# Design review: a minibinder for a Campylobacter OB domain protein

The target is a transport-associated OB type 1 domain-containing protein from Campylobacter, possibly a single domain of it.

Target sequence: MKFNAKITEIRQNSGVCFIKFNSDFGEFAMLGLEIPNGISNDKEAVLNFKSSDVIISREKLQNCSLTNEIKAEISDIRKDEILACIRLKIKNFIFESIISANSANRLKLAIGDEIFAYIKATSLFIESIK

Starting 90-residue minibinder: SLQMFIVDQVVQHADWLKDVVYNEGDPAKIREAQARLRRVINKLRAAPGISQRADSLGKEAYDLVKANPVDVDAASRVIKRARRVVAAGQ

The two are predicted to dock like this:
Amino acid sequence: MKFNAKITEIRQNSGVCFIKFNSDFGEFAMLGLEIPNGISNDKEAVLNFKSSDVIISREKLQNCSLTNEIKAEISDIRKDEILACIRLKIKNFIFESIISANSANRLKLAIGDEIFAYIKATSLFIESIK
Amino acid sequence: SLQMFIVDQVVQHADWLKDVVYNEGDPAKIREAQARLRRVINKLRAAPGISQRADSLGKEAYDLVKANPVDVDAASRVIKRARRVVAAGQ
Repeated sequence: MKFNAKITEIRQNSGVCFIKFNSDFGEFAMLGLEIPNGISNDKEAVLNFKSSDVIISREKLQNCSLTNEIKAEISDIRKDEILACIRLKIKNFIFESIISANSANRLKLAIGDEIFAYIKATSLFIESIK
Repeated sequence: SLQMFIVDQVVQHADWLKDVVYNEGDPAKIREAQARLRRVINKLRAAPGISQRADSLGKEAYDLVKANPVDVDAASRVIKRARRVVAAGQ
């Protein structure tokens, strides 16, 4: 899953990069090693993440190390005995979370619910710089 | 640990290399993905106190960045092996 964001801060130490972004639906941060050439503040980047790295919470989490928070609405749920694929929407961005069916049931997830999605800074990937 | 973070970065960059190849990426995009992966492998192999499993993984992964054309099946094997290294903690 991918989206566009503008780079607002770049910090580097010993090859490790911490990068902040602004997008239409919030601020993001990435922690990683190798990034595309030509990165600088105010450039637009294409960010990528996997549905298996999206954590769902009914409550806004506080005092935790999860860096990226997206308040989103559940637009679809597909479940089988083991897996649940949760389709999430914020503004014009549609993304997915893959969790266990047990977790989806325990959280009582339903279409139309507003939830908080979390993505670790290490789970974001800069695909390209425009 | 730092070496396990670097091994996770090997997974992330190898997976990106596969995506570039699958989406019929031009040769320049493939070379760039290979160059990024090569630099991660170099950091892994230079890590202080690197485990034997992580060093061996790094040696195997170099074939991905040398290959023309890219061996997608080898990339999948490196990813699977890297995940086992992370799971073992060494």

The site spans a target loop carrying L33 and E34, a strand from F125 to E127, and nearby T122 and K50. It offers a mix of hydrophobic side chains, charges and exposed backbone, which the binder meets mainly with helices 1 and 2. All structures and effects on binding here are computed predictions, not measurements.

## 1. D15T and E32D

If I had to sum up the predicted effect of D15T (helix 1) with E32D (helix 2) in a word, it'd be neutral. Binder D15 forms a salt bridge with target K50, which threonine only grazes. Binder E32 brushes target P36 and N37, while the shorter aspartate makes no lasting contact. Binder R36 also loses its hold on target I35 and the E34 backbone. These contacts appear dispensable, and the starting design remains the baseline.

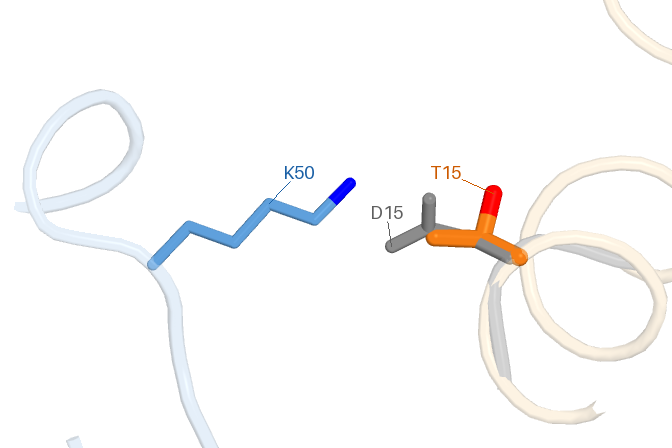
D15T beside target K50, with the old side chain gray, the new one orange and the target blue. The close-ups each come from a single predicted structure, whose polar contacts are dashed; the text goes by what most predictions agree on, which may be fewer bonds.

## 2. F5L and Q9L

Should the binder carry F5L and Q9L in helix 1, its affinity is expected to fall. Binder F5 rests on target G32, L33 and T122, while Q9 lies against G32 and L33 and hydrogen-bonds to the L33 backbone. The double variant cannot be placed reliably on the target, and this design alone cannot separate the changes. Neither is kept.

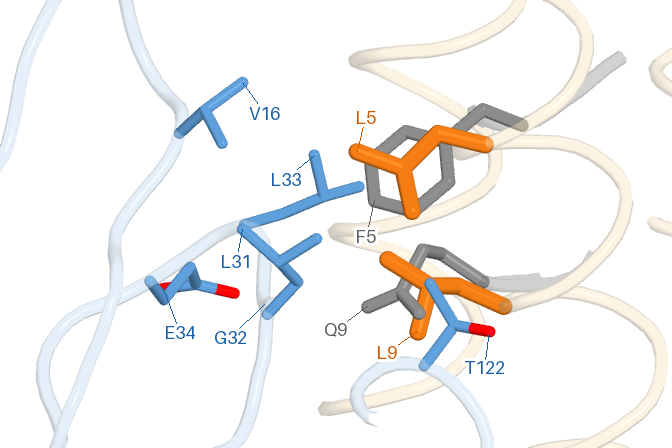
F5L and Q9L with target V16, L31 to E34, and T122.

## 3. Q9L

So, Q9L alone versus the baseline: the variant is predicted to bind more weakly. Again no dependable binding mode emerges, even with binder F5 intact. Leucine is close to glutamine in size, but its side chain cannot hydrogen-bond to the target backbone, which suggests that the amide matters. Q9 stays.

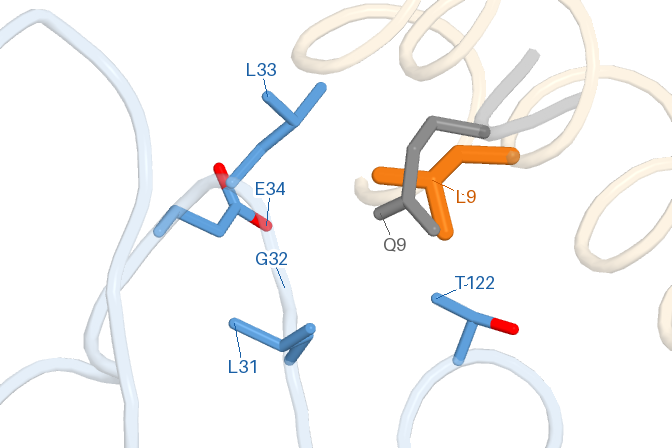
Q9L with target L31 to E34 and T122.

## 4. A82L

Against the baseline, A82L in helix 4 is predicted to make a better binder. Neither residue touches the target consistently. Elsewhere, binder E24 gains a salt bridge to target K2 while nearing the like-charged E127, binder R36 gains a hydrogen bond to the E127 backbone, and binder V40 leaves target E34. Leucine may adjust how the helices pack, but its own contacts do not explain the gain. This becomes the baseline.

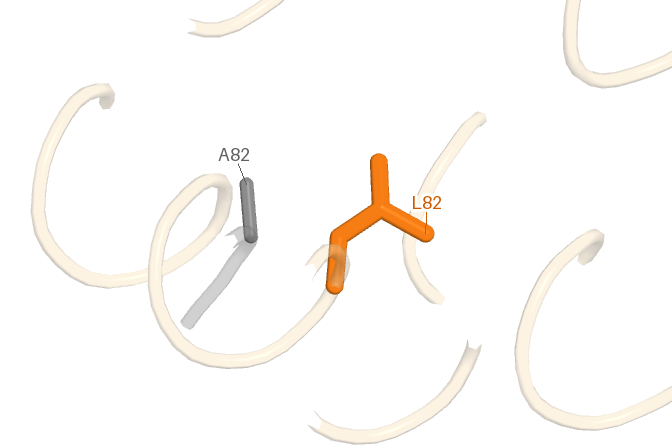
A82L, with no target residue near enough to show.

## 5. R31N

In a word, the predicted effect of R31N in helix 2 is neutral. Neither arginine nor asparagine engages the target steadily, which probably explains why removing the charge matters little. The baseline keeps R31.

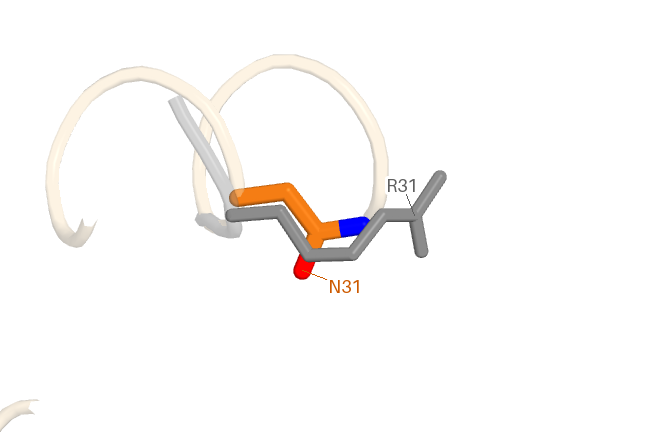
R31N, with no target residue within drawing range.

## 6. E24H

Should the binder carry E24H in helix 1, its predicted affinity holds about steady. Histidine gives up the salt bridge to target K2 but also removes a negative charge near target E127, so the effects may cancel. The hydrogen bond from binder R36 to the E127 backbone goes too, at no evident cost. The change is not adopted.

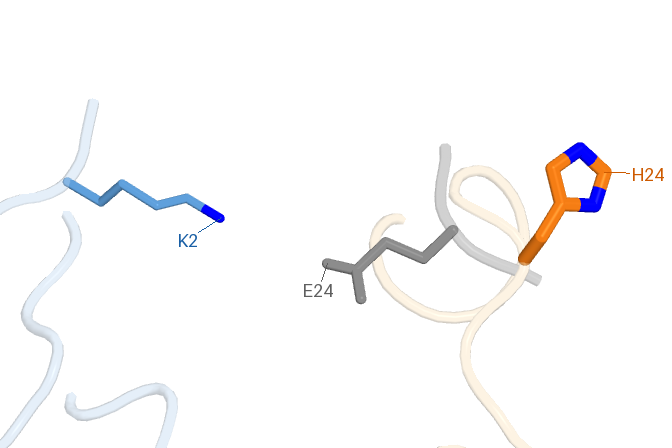
E24H beside target K2.

## 7. E24A

So, E24A versus the baseline: they are modelled to bind about equally. Alanine, like histidine, loses both the attraction to target K2 and the repulsion from target E127. Agreement between such different replacements suggests that binder position 24 contributes little on balance. E24 stays.

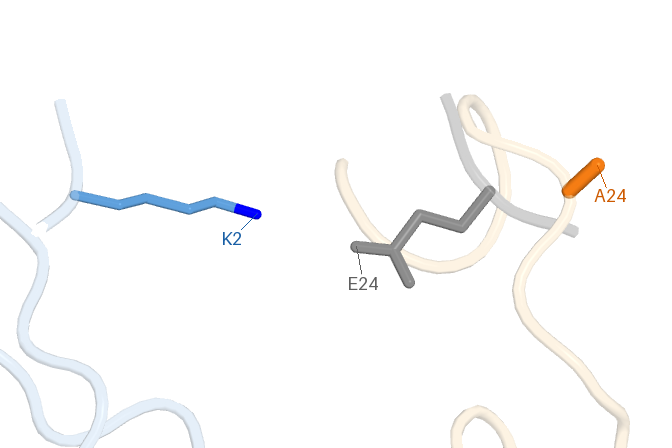
E24A beside target K2.

## 8. Q9V and W16Y

Against the baseline, Q9V with W16Y, both in helix 1, is predicted to give a poorer binder. Tyrosine preserves the tryptophan's packing against target F125 and E127. Valine still touches target L33 but loses G32 and the backbone hydrogen bond, and binder H13 and R36 lose their hydrogen bonds to the same loop. Position 9 is the likelier cause, given design 3, though neither change is isolated. Both are dropped.

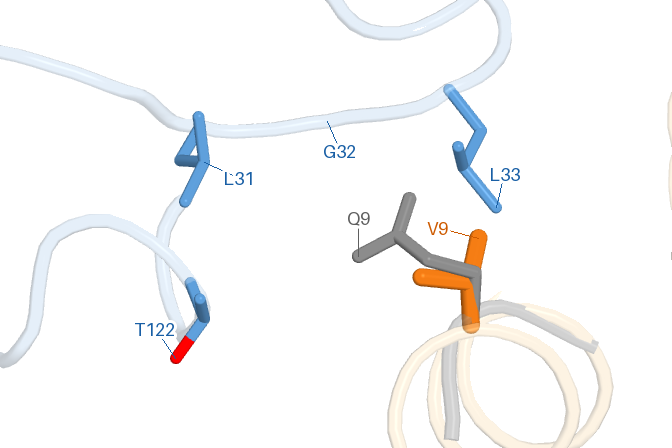
Q9V with target L31, G32, L33 and T122.

## 9. D15F and K43N

If I had to sum up the prediction for D15F (helix 1) with K43N (helix 2), it'd be much worse. In the current baseline, binder D15 forms a salt bridge with target K50, and binder K43 with target E34. The variant removes both charges and has no trustworthy docked structure. Design 1 tolerates losing the K50 bridge, so the phenylalanine's bulk, the loss of lysine or their combination may be responsible. The baseline stands.

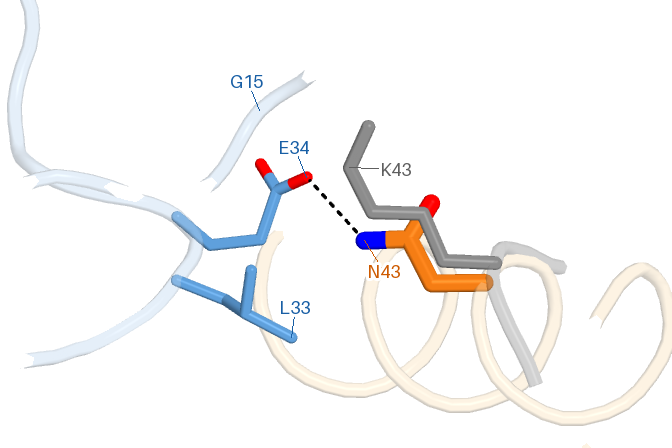
K43N with target G15, L33 and E34.

## 10. R36M and K43I

Should helix 2 carry R36M and K43I, affinity is expected to fall sharply. Binder R36 lies along target E34 to P36 and hydrogen-bonds to the backbone of E34, I126 and E127, while binder K43 pairs with the E34 charge. Hydrophobic replacements can supply none of these polar interactions, which may be why the variant's position on the target is uncertain. The cost of each change is unknown, and neither is kept.

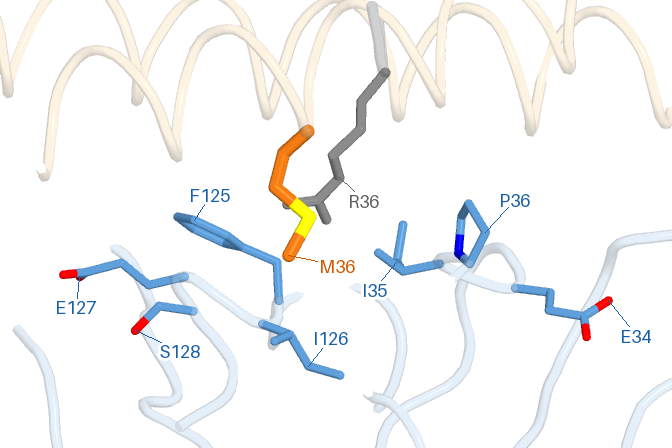
R36M with target E34 to P36 and F125 to S128.

## 11. Q9H

So, Q9H versus the baseline: the variant has weaker predicted binding. Histidine still sits against target G32 and L33 but misses the L33 backbone hydrogen bond. Binder H13 also loses its bonds to that loop, and binder R36 leaves target I35. Polarity alone seems insufficient without glutamine's reach and flexibility. Q9 stays.

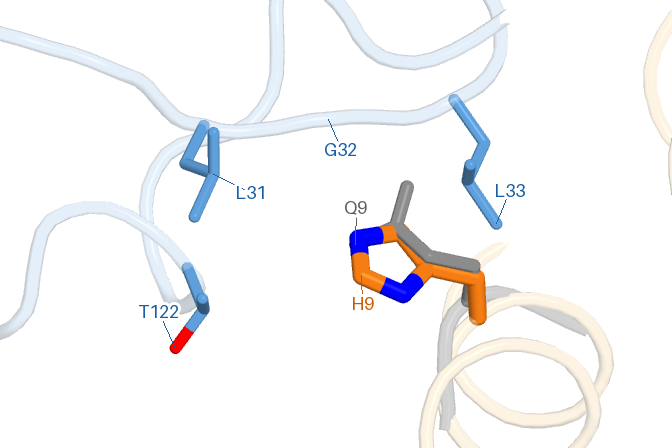
Q9H with target L31, G32, L33 and T122.

## 12. Q12L and K18R

Against the baseline, Q12L with K18R, both in helix 1, is predicted to yield a better binder. Binder Q12 touches target F125 and hydrogen-bonds to the T122 backbone, whereas leucine settles against F125 and S123. Binder Q9 takes over the T122 bond, and binder K43 gains one to the target L33 backbone, although H13 loses its bonds to that loop.

Position 18 has no stable target contact with either residue. Hydrophobic packing by L12 is therefore the more plausible explanation, but it is not tested alone. Both changes enter the baseline.

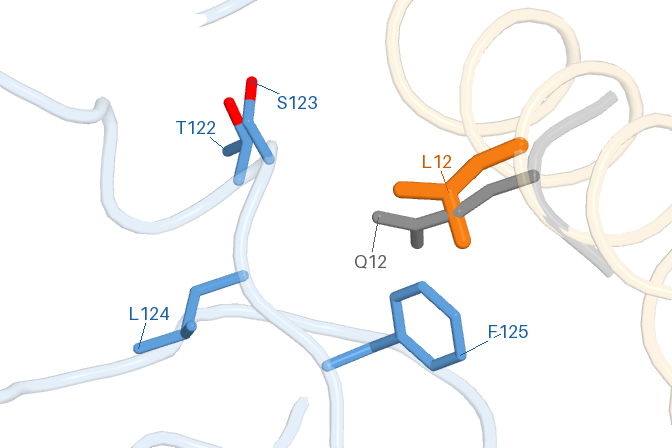
Q12L with target T122, S123, L124 and F125.

## 13. R36V

In a word, the prediction for R36V is worse. Arginine reaches from helix 2 to the backbone of target E34, I126 and E127, while the short, nonpolar valine only skims E34. Binder L12, H13 and V40 lose some packing as well. This single change points to a need for a long hydrogen-bond donor, and R36 stays.

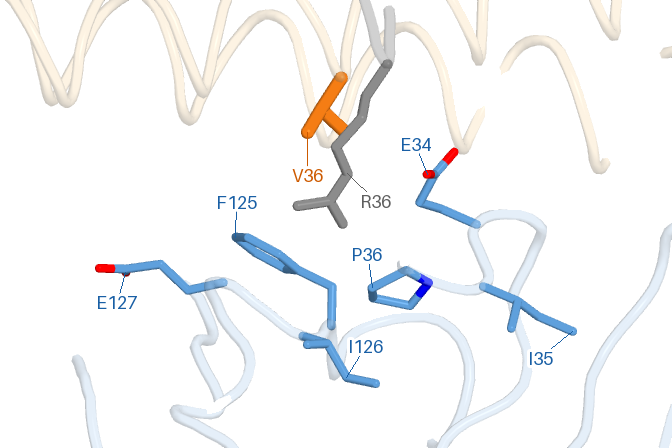
R36V with target E34 to P36 and F125 to E127.

## 14. Q9L and H13R

Should the binder carry Q9L and H13R in helix 1, its computed affinity drops steeply. In the baseline, binder Q9 touches target L33 and bonds to the T122 backbone, and binder H13 leans on target E34. The variant yields no reliable complex to inspect. Q9L is already unfavorable in design 3, but the baseline differs, so the larger loss cannot simply be assigned to H13R. Both are discarded.

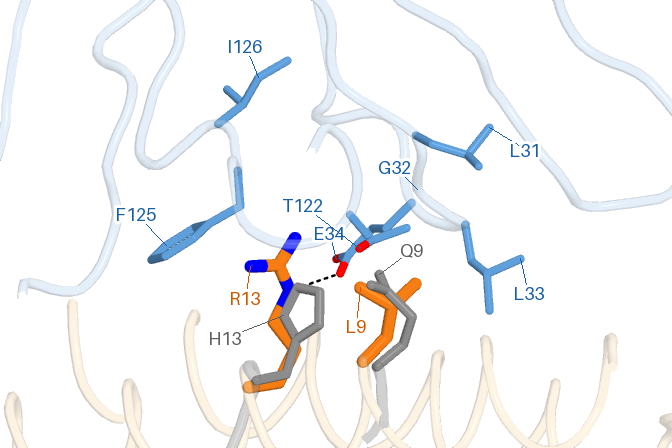
Q9L and H13R with target L31 to E34, T122, F125 and I126.

## 15. Q9Y

So, Q9Y versus the baseline: the variant is predicted to bind far more weakly. Tyrosine spreads across target G32, L33 and E34 but forfeits the T122 backbone hydrogen bond. Binder R36 and K43 lose their backbone bonds to the target loop, and binder L12 leaves target S123. The ring probably crowds a space that suits a slim amide. Q9 stays.

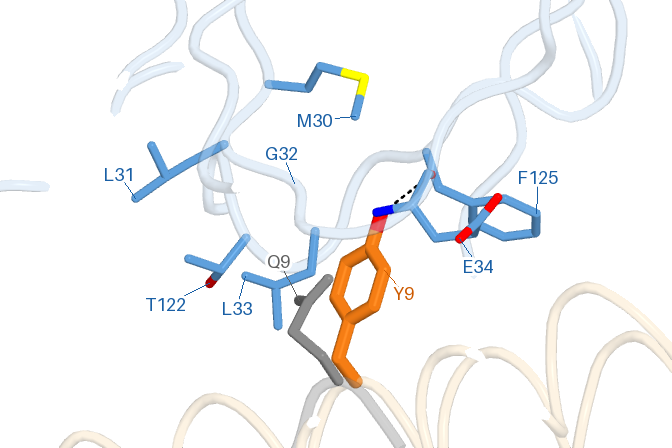
Q9Y with target M30 to E34, T122 and F125.

## 16. V40F

Against the baseline, V40F in helix 2 is predicted to make a much better binder. Valine reaches only target E34, while phenylalanine covers L33 too. Binder K43 now also rests on L33, and binder H13 shifts from target E34 to F125. Fuller burial of these hydrophobic side chains plausibly outweighs the losses: binder R36's bond to the E34 backbone and binder K29's packing on target E127. V40F joins the baseline.

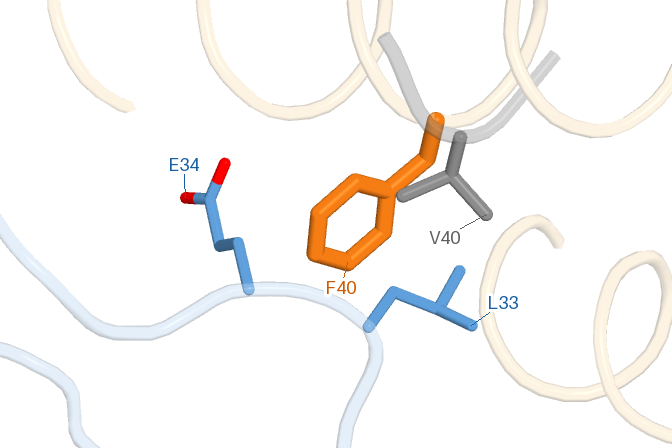
V40F with target L33 and E34.

## 17. R36N and F40I

If I had to sum up the prediction for R36N with F40I in helix 2, it'd be far worse. Asparagine touches target I35 but makes none of arginine's bonds to the I126 and E127 backbone. Isoleucine keeps target L33 and trades E34 for I35. Binder K29 loses its salt bridge to target E127, and binder L12 leaves S123. Shorter reach and the missing ring may both contribute. Neither change is kept.

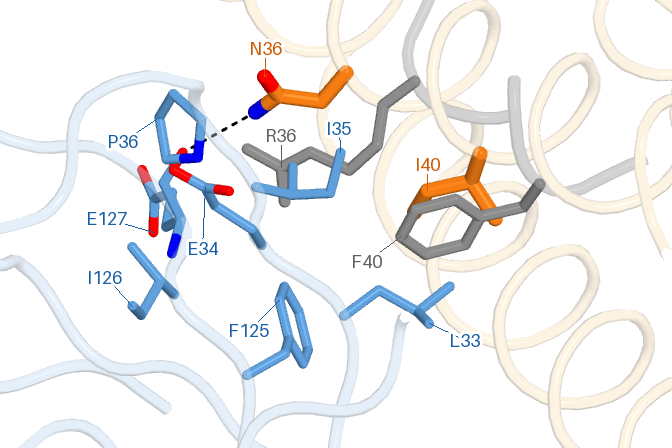
R36N and F40I with target L33 to P36 and F125 to E127.

## The resulting binder and what the target favors

The best design overall is design 16, which carries Q12L, K18R, V40F and A82L. It is predicted to bind far better than the start, with a confidently modelled interface.

Final sequence: SLQMFIVDQVVLHADWLRDVVYNEGDPAKIREAQARLRRFINKLRAAPGISQRADSLGKEAYDLVKANPVDVDAASRVIKRLRRVVAAGQ

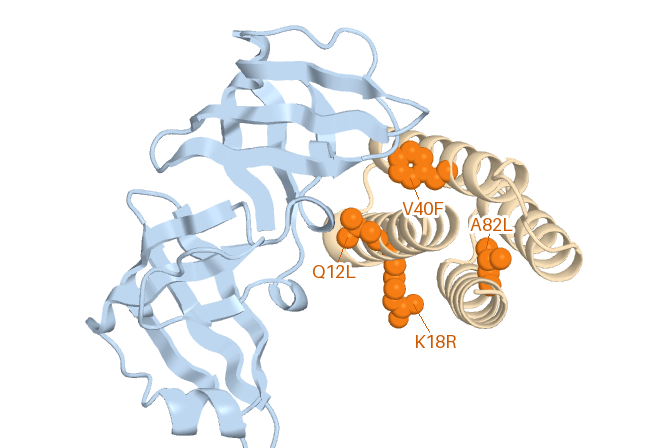
The whole final complex, with the target pale blue, the binder pale orange and side chains that differ from the start as orange spheres.

The predictions favor hydrophobic cover over target L33 and F125. Binder F5, I6 and F40 surround L33, and the aromatic ring at position 40 gives the largest single gain. Binder L12, H13 and W16 cover F125, although L12 is tested only alongside R18. Away from the interface, leucine is favored over alanine at binder position 82, for unclear reasons.

They also favor polar side chains that reach the target backbone: glutamine at binder position 9 for T122, and arginine at 36 for I126 and E127. Avoid leucine, histidine, tyrosine and probably valine at 9, and short or nonpolar residues at 36.

Around this core, binder D15, K29 and R39 pair with target K50, E127 and E34, respectively, though none is changed on its own. Binder positions 24, 31 and 32 tolerate the changes tried, as does 15 with threonine. Both designs that replace binder K43 fare far worse, each with a second change, so the predictions make lysine the cautious choice there.